Engineer: The target is riboflavin synthase from Candidatus Marsarchaeota group 2.

Target sequence: MFGEQPSPFAEHKRKHHLWSRCEALFTGLVEQLARVEGVEREGESLLLLIQTTKPLRNLRLGESISLNGACLTVVSVDGGKPRFELTPETIRRTCLSDLKTGDYVNVERSLRVGGRLGGHLVTGHVDCVGEIVSKEHHGKSAEMWVKIPTRLTPMMVEKGSIAVDGVSLTIVEIKRNAFSVWLIPHTLRNTTLGFKLPRDRVNIEVDIIAKYLKRFYYSTRGVSAHEPFGGSR

Starting minibinder: SMLARFIALARRLPRRQNEPATLDDMRELLRFLQSAAAQIERQLRRGGGDAQSRAARRTLAEYREQIRILRRIIAERERQQ

A model of the two together, with the target as the first chain:
Amino acid sequence: MFGEQPSPFAEHKRKHHLWSRCEALFTGLVEQLARVEGVEREGESLLLLIQTTKPLRNLRLGESISLNGACLTVVSVDGGKPRFELTPETIRRTCLSDLKTGDYVNVERSLRVGGRLGGHLVTGHVDCVGEIVSKEHHGKSAEMWVKIPTRLTPMMVEKGSIAVDGVSLTIVEIKRNAFSVWLIPHTLRNTTLGFKLPRDRVNIEVDIIAKYLKRFYYSTRGVSAHEPFGGSR
Amino acid sequence: SMLARFIALARRLPRRQNEPATLDDMRELLRFLQSAAAQIERQLRRGGGDAQSRAARRTLAEYREQIRILRRIIAERERQQ
């Protein structure tokens, strides 16, 4: 999605292009909530300083880490606290620019060779910003509805996967411009989805495998892109 | 590695959305899904019935469904060849 082809002017953005090269994948199993320690403007970019609750062992400059489902690169470390740059592209595609000092974010380090597979494959390349429409508690669980652009719901299937703020969730119901998920107590206690409320914004990434299957299916069969895919079979 | 090949595929497919997906792309995704499913199966044989194992079983079921769908698409594409 980002930069589908190299620009002839890519040389003038070499510094930022290097940091935006994400060669990592994630699972959508959030590892911790971390606190935003500082937000600082640097030109058209923002710098986020993050204080984790659990130490990041062997943290390295250039490492890819998911913050609320967005793949970001560690640009410096200050007293064990990683700092990240939000490029103008990241600001446009995510709701990360909403973050203020004192806010909490979902953190997941990139998937390692031999690492546990769970959740689903999450790239950290956010597809859109969604808006929470409703969040209804049922005991210690909740049903949450999220509004998204209508161009994305055809890429989704009921019982399929979606990442919301980097949290891998199972889709319950899909409407033309919205979808619902069920939030279990663990998710409510350990992620941003426990404290985000209606009208709050979330980062959305549709399942990349579903995107590929949809593309392959329609290109092979010549059927309408509006035809339901996968979920009704 | 399998992960590196999937990352390369993930970068290539969005860039080429104006071009037909190739049979090689489909087969590469199939190999990735089969390898990922096999890895989850090995994880489950070592693990128990905790919450993490239930999440992994959900993921495995989803990959198996995706594999089934992709095999059908590949077979249809091969018949069109």
């Amino acid at each position: 999605m980002f930069g589908e082809q190299p620009s002839p002017f890519a040389e003038h953005k070499r510094k930022h292009h290097l940091w935006s090269r994400c060669e990592a994948l994630f699972t959508g199993l959030v590892e911790q909530l971390a606190r935003v320690e500082g937000v600082e403007r640097e030109g058209e970019s923002l710098l986020l300083l993050i204080q984790t609750t659990k130490p990041l062992r062997n943290l390295r400059l250039g490492e890819s880490i998911s913050l609320n489902g967005a793949c970001l690169t560690v640009v410096s470390v200050d007293g064990g606290k990683p700092r990240f740059e939000l490029t103008p592209e990241t600001i446009r595609r995510t709701c990360l620019s909403d973050l203020k000092t004192g806010d909490y974010v979902n953190v997941e380090r990139s998937l390692r060779v031999g690492g546990r597979l769970g959740g689903h494959l999450v790239t950290g390349h956010v597809d859109c910003v969604g808006e929470i429409v409703s969040k209804e508690h049922h005991g210690k669980s909740a049903e949450m509805w999220v509004k998204i652009p209508t161009r994305l719901t055809p890429m989704m299937v009921e019982k399929g996967s979606i990442a919301v703020d980097g949290v891998s969730l199972t889709i319950v119901e899909i409407k033309r411009n919205a979808f619902s998920v069920w939030l279990i107590p663990h998710t409510l206690r350990n992620t941003t989805l426990g404290f985000k409320l209606p009208r709050d914004r979330v980062n959305i990434e549709v399942d990349i495998i579903a995107k590929y299957l949809k593309r392959f299916y329609y290109s092979t069969r010549g059927v309408s892109a509006h035809e339901p895919f996968g979920g009704s079979r | 590695s399998m992960l590196a090949r999937f990352i390369a595929l993930a970068r290539r497919l969005p860039r080429r959305q104006n071009e037909p997906a190739t049979l090689d792309d489909m087969r590469e995704l199939l190999r990735f899904l089969q390898s990922a499913a096999a890895q989850i199966e090995r994880q489950l044989r070592r693990g128990g019935g905790d919450a993490q194992s239930r999440a992994a079983r959900r993921t495995l079921a989803e990959y198996r469904e995706q594999i089934r769908i992709l095999r059908r698409i590949i077979a249809e594409r091969e018949r069109q060849q």

Analyst: Every structure and binding effect discussed here is computed, not measured.

Engineer: With the starting design as the reference, the first replacement is Met26 to Gln, in the binder's second helix. The methionine rests against the target's Phe216. What happens?

Analyst: Computed binding goes down. Gln26 still meets Phe216, but binder Leu13 loses that ring, and binder Gln80 loses its hydrogen bond to the backbone of target Thr220. A bond does appear between binder Arg58 and target Thr170. A polar amide is probably a poorer partner for the ring than methionine, so Met26 stays.

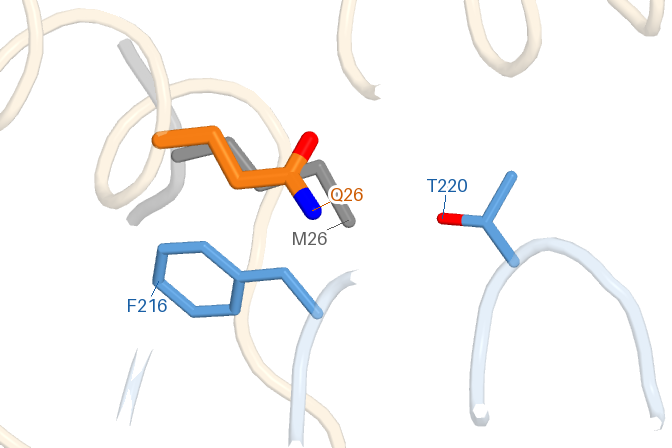
Met26 to Gln is shown near target Phe216 and Thr220, with the old side chain gray, the new one orange and target residues blue. Only one of the repeated predictions is pictured each time, with dashes for its possible hydrogen bonds; the discussion ignores those that don't recur across predictions.

Engineer: What about Gln43 to Arg, further along that helix? The glutamine hydrogen-bonds to the backbone of Leu117, in a target loop.

Analyst: The prediction is essentially unchanged, and the reference stands. Arg43 lies against target Arg116, while the bond to Leu117 disappears, as does the one from binder Gln39 to the backbone of target Gly115. The added packing may offset those losses and the closeness of like charges.

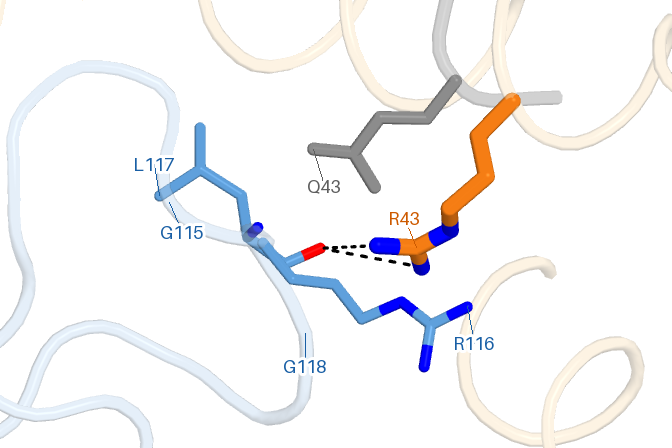
Gln43 to Arg is shown beside target Gly115, Arg116, Leu117 and Gly118.

Engineer: Binder Ile40, also in the second helix, leans on target Leu117. How does Ile40 to Lys fare?

Analyst: It is inferior by the score and is dropped. Lys40 only grazes target Leu117 and Gly118. Binder Gln39 loses its contacts with target Gly115 and Leu117, and binder Thr59 its bond to the backbone of target Gly119. The branched, nonpolar isoleucine likely seats this loop in a way a flexible, charged chain cannot.

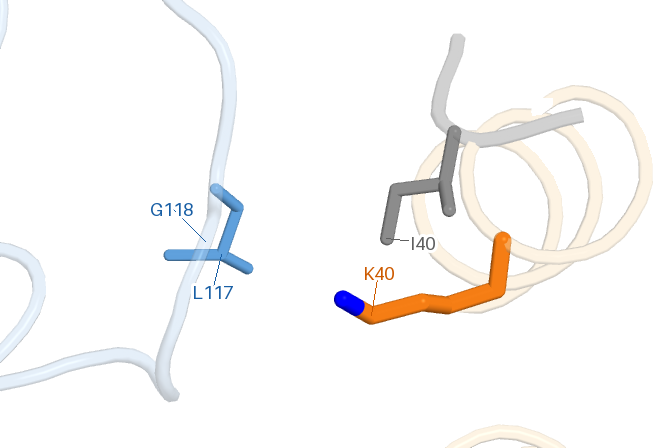
Ile40 to Lys is shown with target Leu117 and Gly118.

Engineer: The next variant combines Arg58 to His and Ile69 to Val in the binder's third helix. The original residues just brush target Thr170 and Phe229, respectively.

Analyst: It comes out level with the reference, and neither replacement is kept. His58 packs against Thr170 and hydrogen-bonds to it, while Val69 has only glancing contact with target Leu213 and Phe229. Both positions may be peripheral, though opposing effects could also cancel.

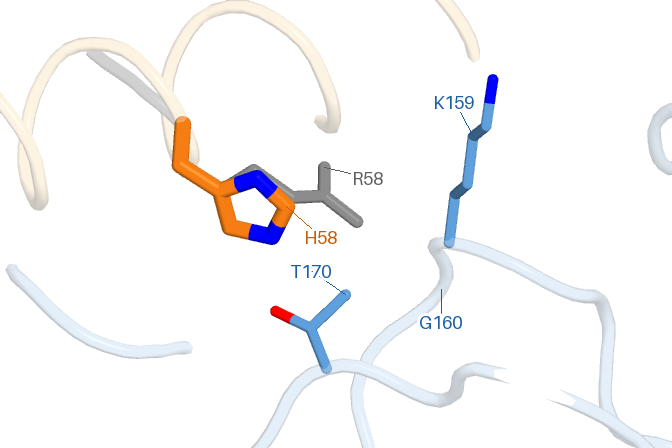
Arg58 to His is shown near target Lys159, Gly160 and Thr170.

Engineer: Ala21 sits in the loop between the binder's first two helices, against target Phe216. What does Ala21 to Arg do?

Analyst: It is predicted to impair binding severely, so alanine remains. No reliable bound arrangement emerges, which leaves the new contacts unknown. Plausibly, a long, charged side chain cannot fit where a methyl group meets the ring.

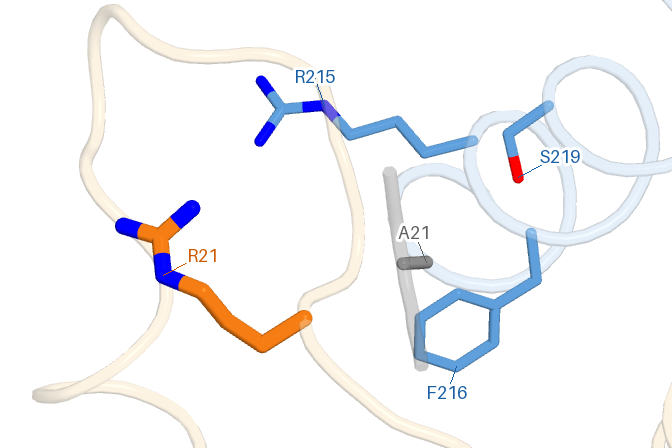
Ala21 to Arg is shown with target Arg215, Phe216 and Ser219.

Engineer: In the binder's first helix, Leu3 touches target Leu25. How about Leu3 to Phe?

Analyst: Computed binding goes up, and this variant becomes the reference. Phe3 keeps Leu25 and also reaches target Leu111 and Leu117, while binder Thr59 settles against target Gly118 and Gly119. The larger ring seems to span a patch of loop leucines that the old side chain only partly covers.

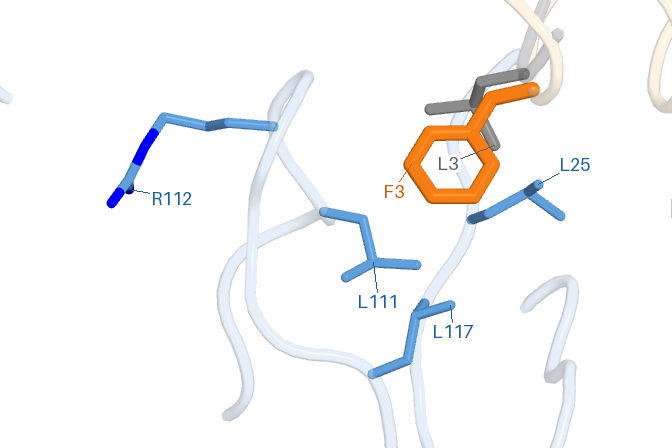
Leu3 to Phe is shown among target Leu25, Leu111, Arg112 and Leu117.

Engineer: On that background, what about Phe32 to Trp? This residue of the binder's second helix contacts target Leu121.

Analyst: The variant comes out behind in the prediction and is set aside. Trp32 retains Leu121 and adds target Ile209, but hydrogen bonds vanish from binder Ala10, Leu13 and Gln39 to target Tyr212, Arg215 and Gly115, respectively. The bulkier ring may gain its local contact by nudging the surrounding interface out of place.

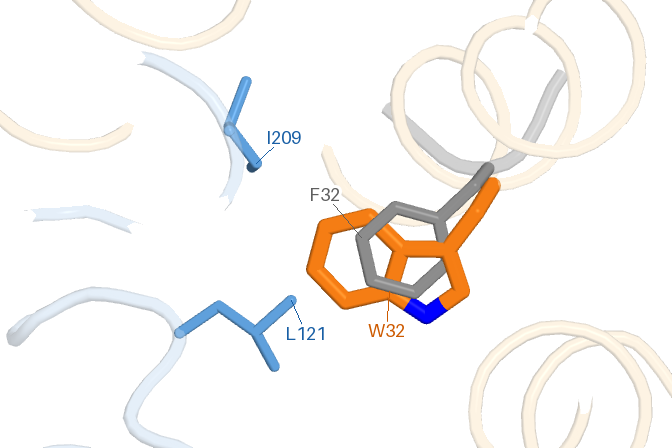
Phe32 to Trp is shown beside target Leu121 and Ile209.

Engineer: Gln43 to Arg comes up again, now alongside Phe3. Here the glutamine lies against target Arg116 and Leu117 and bonds to the latter's backbone.

Analyst: Computed binding holds about steady, so Gln43 stays. This time arginine preserves the backbone bond, though it still sits against positively charged Arg116. Among other shifts, binder Leu29 gains contact with target Tyr212, and binder Thr59 loses its packing with target Gly118 and Gly119. Gains and losses apparently balance.

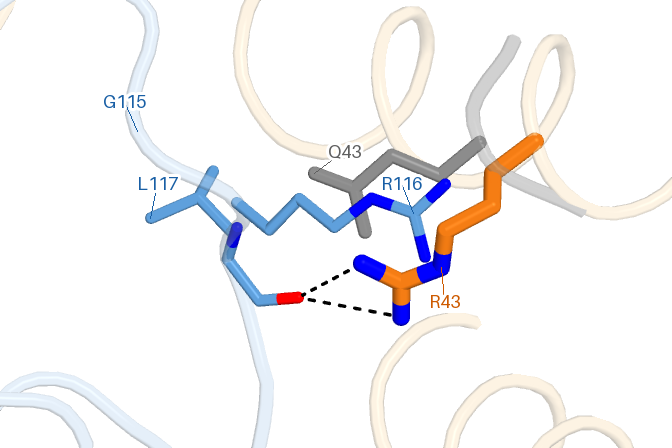
Gln43 to Arg is shown with target Gly115, Arg116 and Leu117.

Engineer: Next come Phe3 to Leu and Ile73 to Leu together. Phe3 covers the target's leucine patch, and Ile73, in the binder's third helix, meets target Phe216 and Tyr217.

Analyst: The pair is inferior by the score and is not carried forward. Leu3 touches target Leu25 and Leu111 but misses Leu117. Leu73 keeps the same aromatic partners, while binder Glu76 loses target Thr220, and some contacts form elsewhere. Undoing the earlier gain at position 3 could explain the decline, but the share due to Leu73 is not isolated.

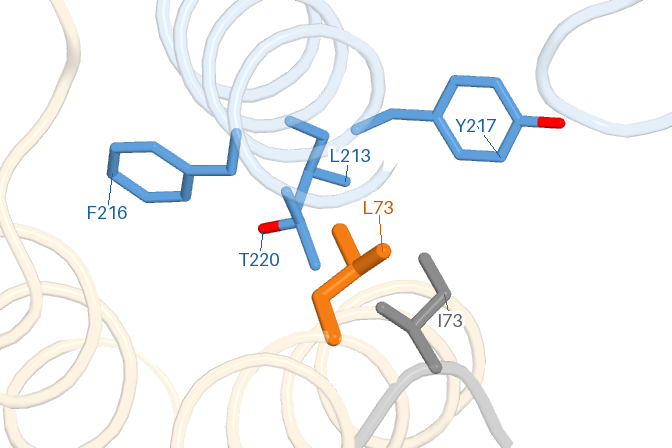
Ile73 to Leu is shown near target Leu213, Phe216, Tyr217 and Thr220.

Engineer: Back at the binder ring that contacts target Leu121, what does Phe32 to Arg give?

Analyst: Computed binding goes down sharply, and Phe32 is retained. The binder cannot be placed on the target with confidence, so no contacts explain this. A likely cause is the cost of burying a charge against a nonpolar surface.

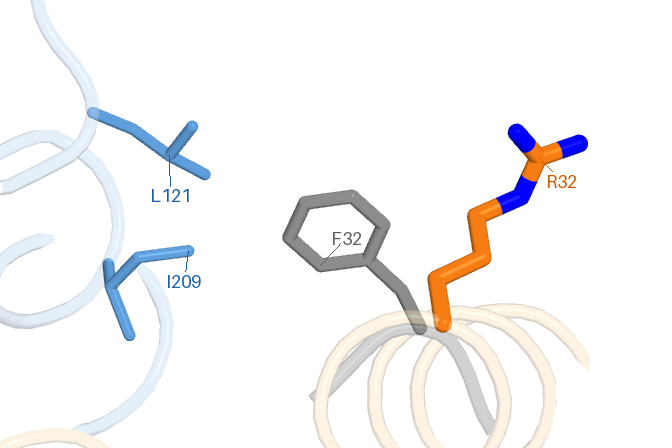
Phe32 to Arg is shown overlaid on the reference's pose, with target Leu121 and Ile209.

Engineer: Another variant pairs Gln43 to Arg with Leu70 to Tyr. Gln43 contacts target Arg116 and Leu117, and Leu70, in the binder's third helix, nestles against target Leu213 and Phe216.

Analyst: It falls far behind in the prediction and is discarded, with no trustworthy model of the complex. Since Arg43 alone makes little difference to this reference, suspicion falls on Tyr70, by itself or in combination. Its larger ring and hydroxyl may not fit against the nonpolar face of the target helix.

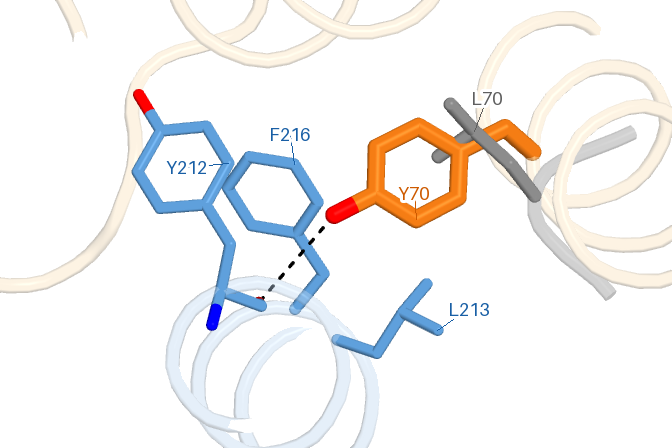
Leu70 to Tyr is shown with target Tyr212, Leu213 and Phe216.

Engineer: Gln39, in the binder's second helix, bonds to the backbone of target Gly115 and touches target Leu117. What follows from Gln39 to Phe?

Analyst: That replacement is predicted to impair binding, so glutamine stays. Phe39 still meets Leu117, but its ring cannot make the hydrogen bond. Binder Leu13 also loses target Phe216, and binder Thr59 loses target Gly118. The loop's backbone appears to favor a polar partner here.

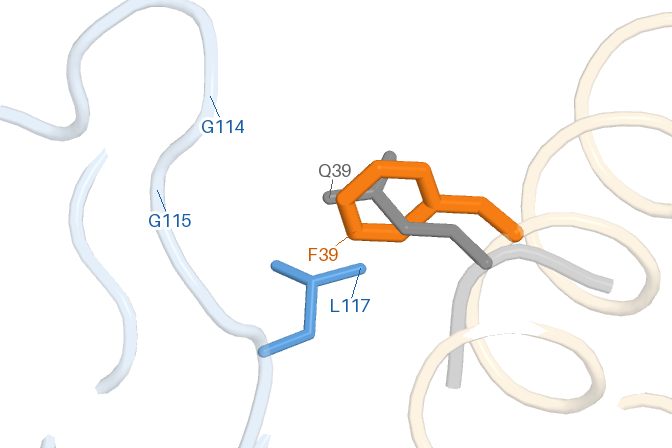
Gln39 to Phe is shown beside target Gly114, Gly115 and Leu117.

Engineer: And Leu29 to Phe, in the same binder helix? The leucine rests on target Phe216.

Analyst: It comes out behind in the prediction, leaving the reference as it is. Phe29 reaches target Ile209 and Tyr212 as well as Phe216, but binder Phe6 loses Ile209 and binder Asp25 loses its packing on Phe216. The new ring may simply compete for surface its neighbors already cover.

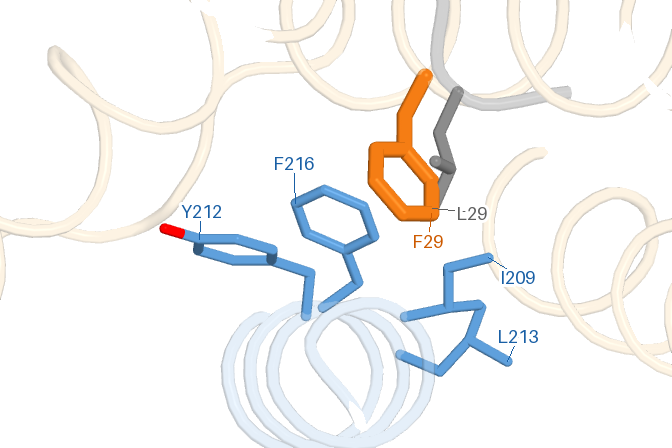
Leu29 to Phe is shown among target Ile209, Tyr212, Leu213 and Phe216.

Engineer: What about Ala10 to His with Gln52 to Glu? In the binder's first helix, Ala10 hydrogen-bonds through its backbone to target Tyr212. In the third, Gln52 lies against target Arg116.

Analyst: This variant is superior by the score, and both replacements enter the reference. His10 hydrogen-bonds to Tyr212 and packs against target Thr123 and Ile208, while Glu52 forms a salt bridge with Arg116. Binder Asp25 and Arg77 lose their packing with target Phe216 and Thr220, respectively. Filling space and pairing opposite charges could both help, but neither can be credited separately.

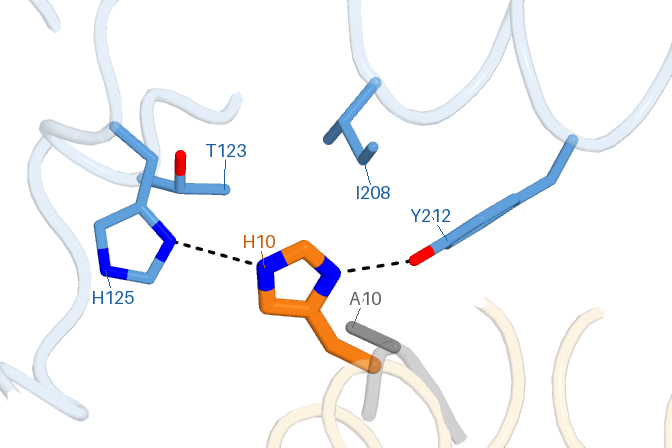
Ala10 to His is shown with target Thr123, His125, Ile208 and Tyr212.

Engineer: Asp25, in the binder's second helix, now only skims target Phe216. Does Asp25 to Glu change anything?

Analyst: The prediction hardly moves, and Asp25 is kept. Glu25 makes similarly faint contact, while binder Ile69 gains packing with target Leu213. A longer side chain with the same charge probably offers the ring little.

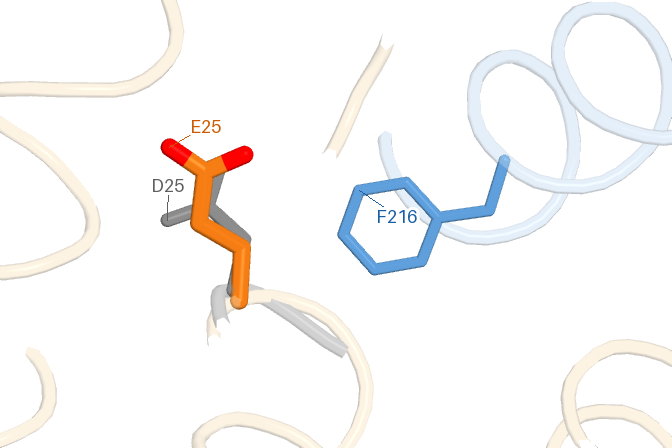
Asp25 to Glu is shown near target Phe216.

Engineer: Which design is best overall?

Analyst: The one carrying Leu3 to Phe, Ala10 to His and Gln52 to Glu. It comes out far ahead of the start in the prediction, with a confidently modelled interface.

Final sequence: SMFARFIALHRRLPRRQNEPATLDDMRELLRFLQSAAAQIERQLRRGGGDAESRAARRTLAEYREQIRILRRIIAERERQQ

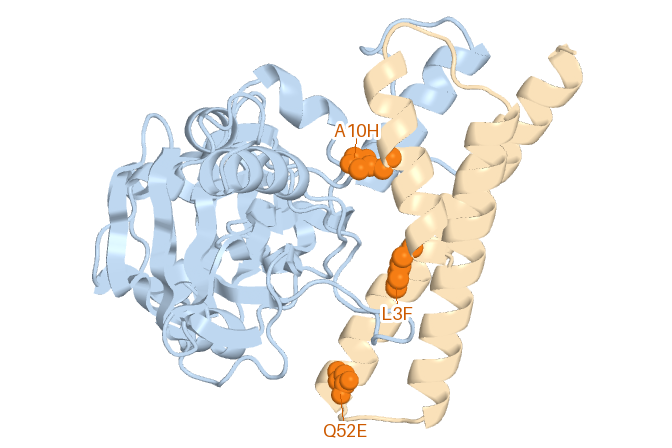
The whole final complex is shown with the target pale blue, the binder pale orange and the side chains that differ from the start as orange spheres.

Engineer: So what does this target want from a binder?

Analyst: The predictions favor closely fitted nonpolar side chains along the target's helical surface from Ile208 to Tyr217, especially around Phe216. Binder Phe6, Leu13, Ala21, Met26, Leu29, Leu33, Leu70 and Ile73 supply these, although Phe6, Leu13 and Leu33 are never varied. The target's loop leucines suit an aromatic ring at binder position 3, phenylalanine at 32 and isoleucine at 40.

Around that core, the predictions favor a hydrogen-bonding side chain such as glutamine at 39 and, taken together, histidine at 10 and an acid at 52 facing target Arg116. Binder positions 25 and 43, and 58 with 69, tolerate the replacements tried. They disfavor positive charge at 21, 32 or 40, an amide at 26, and extra bulk at 29, 32 and probably 70. A larger side chain seems to pay when it reaches available surface without displacing its neighbors.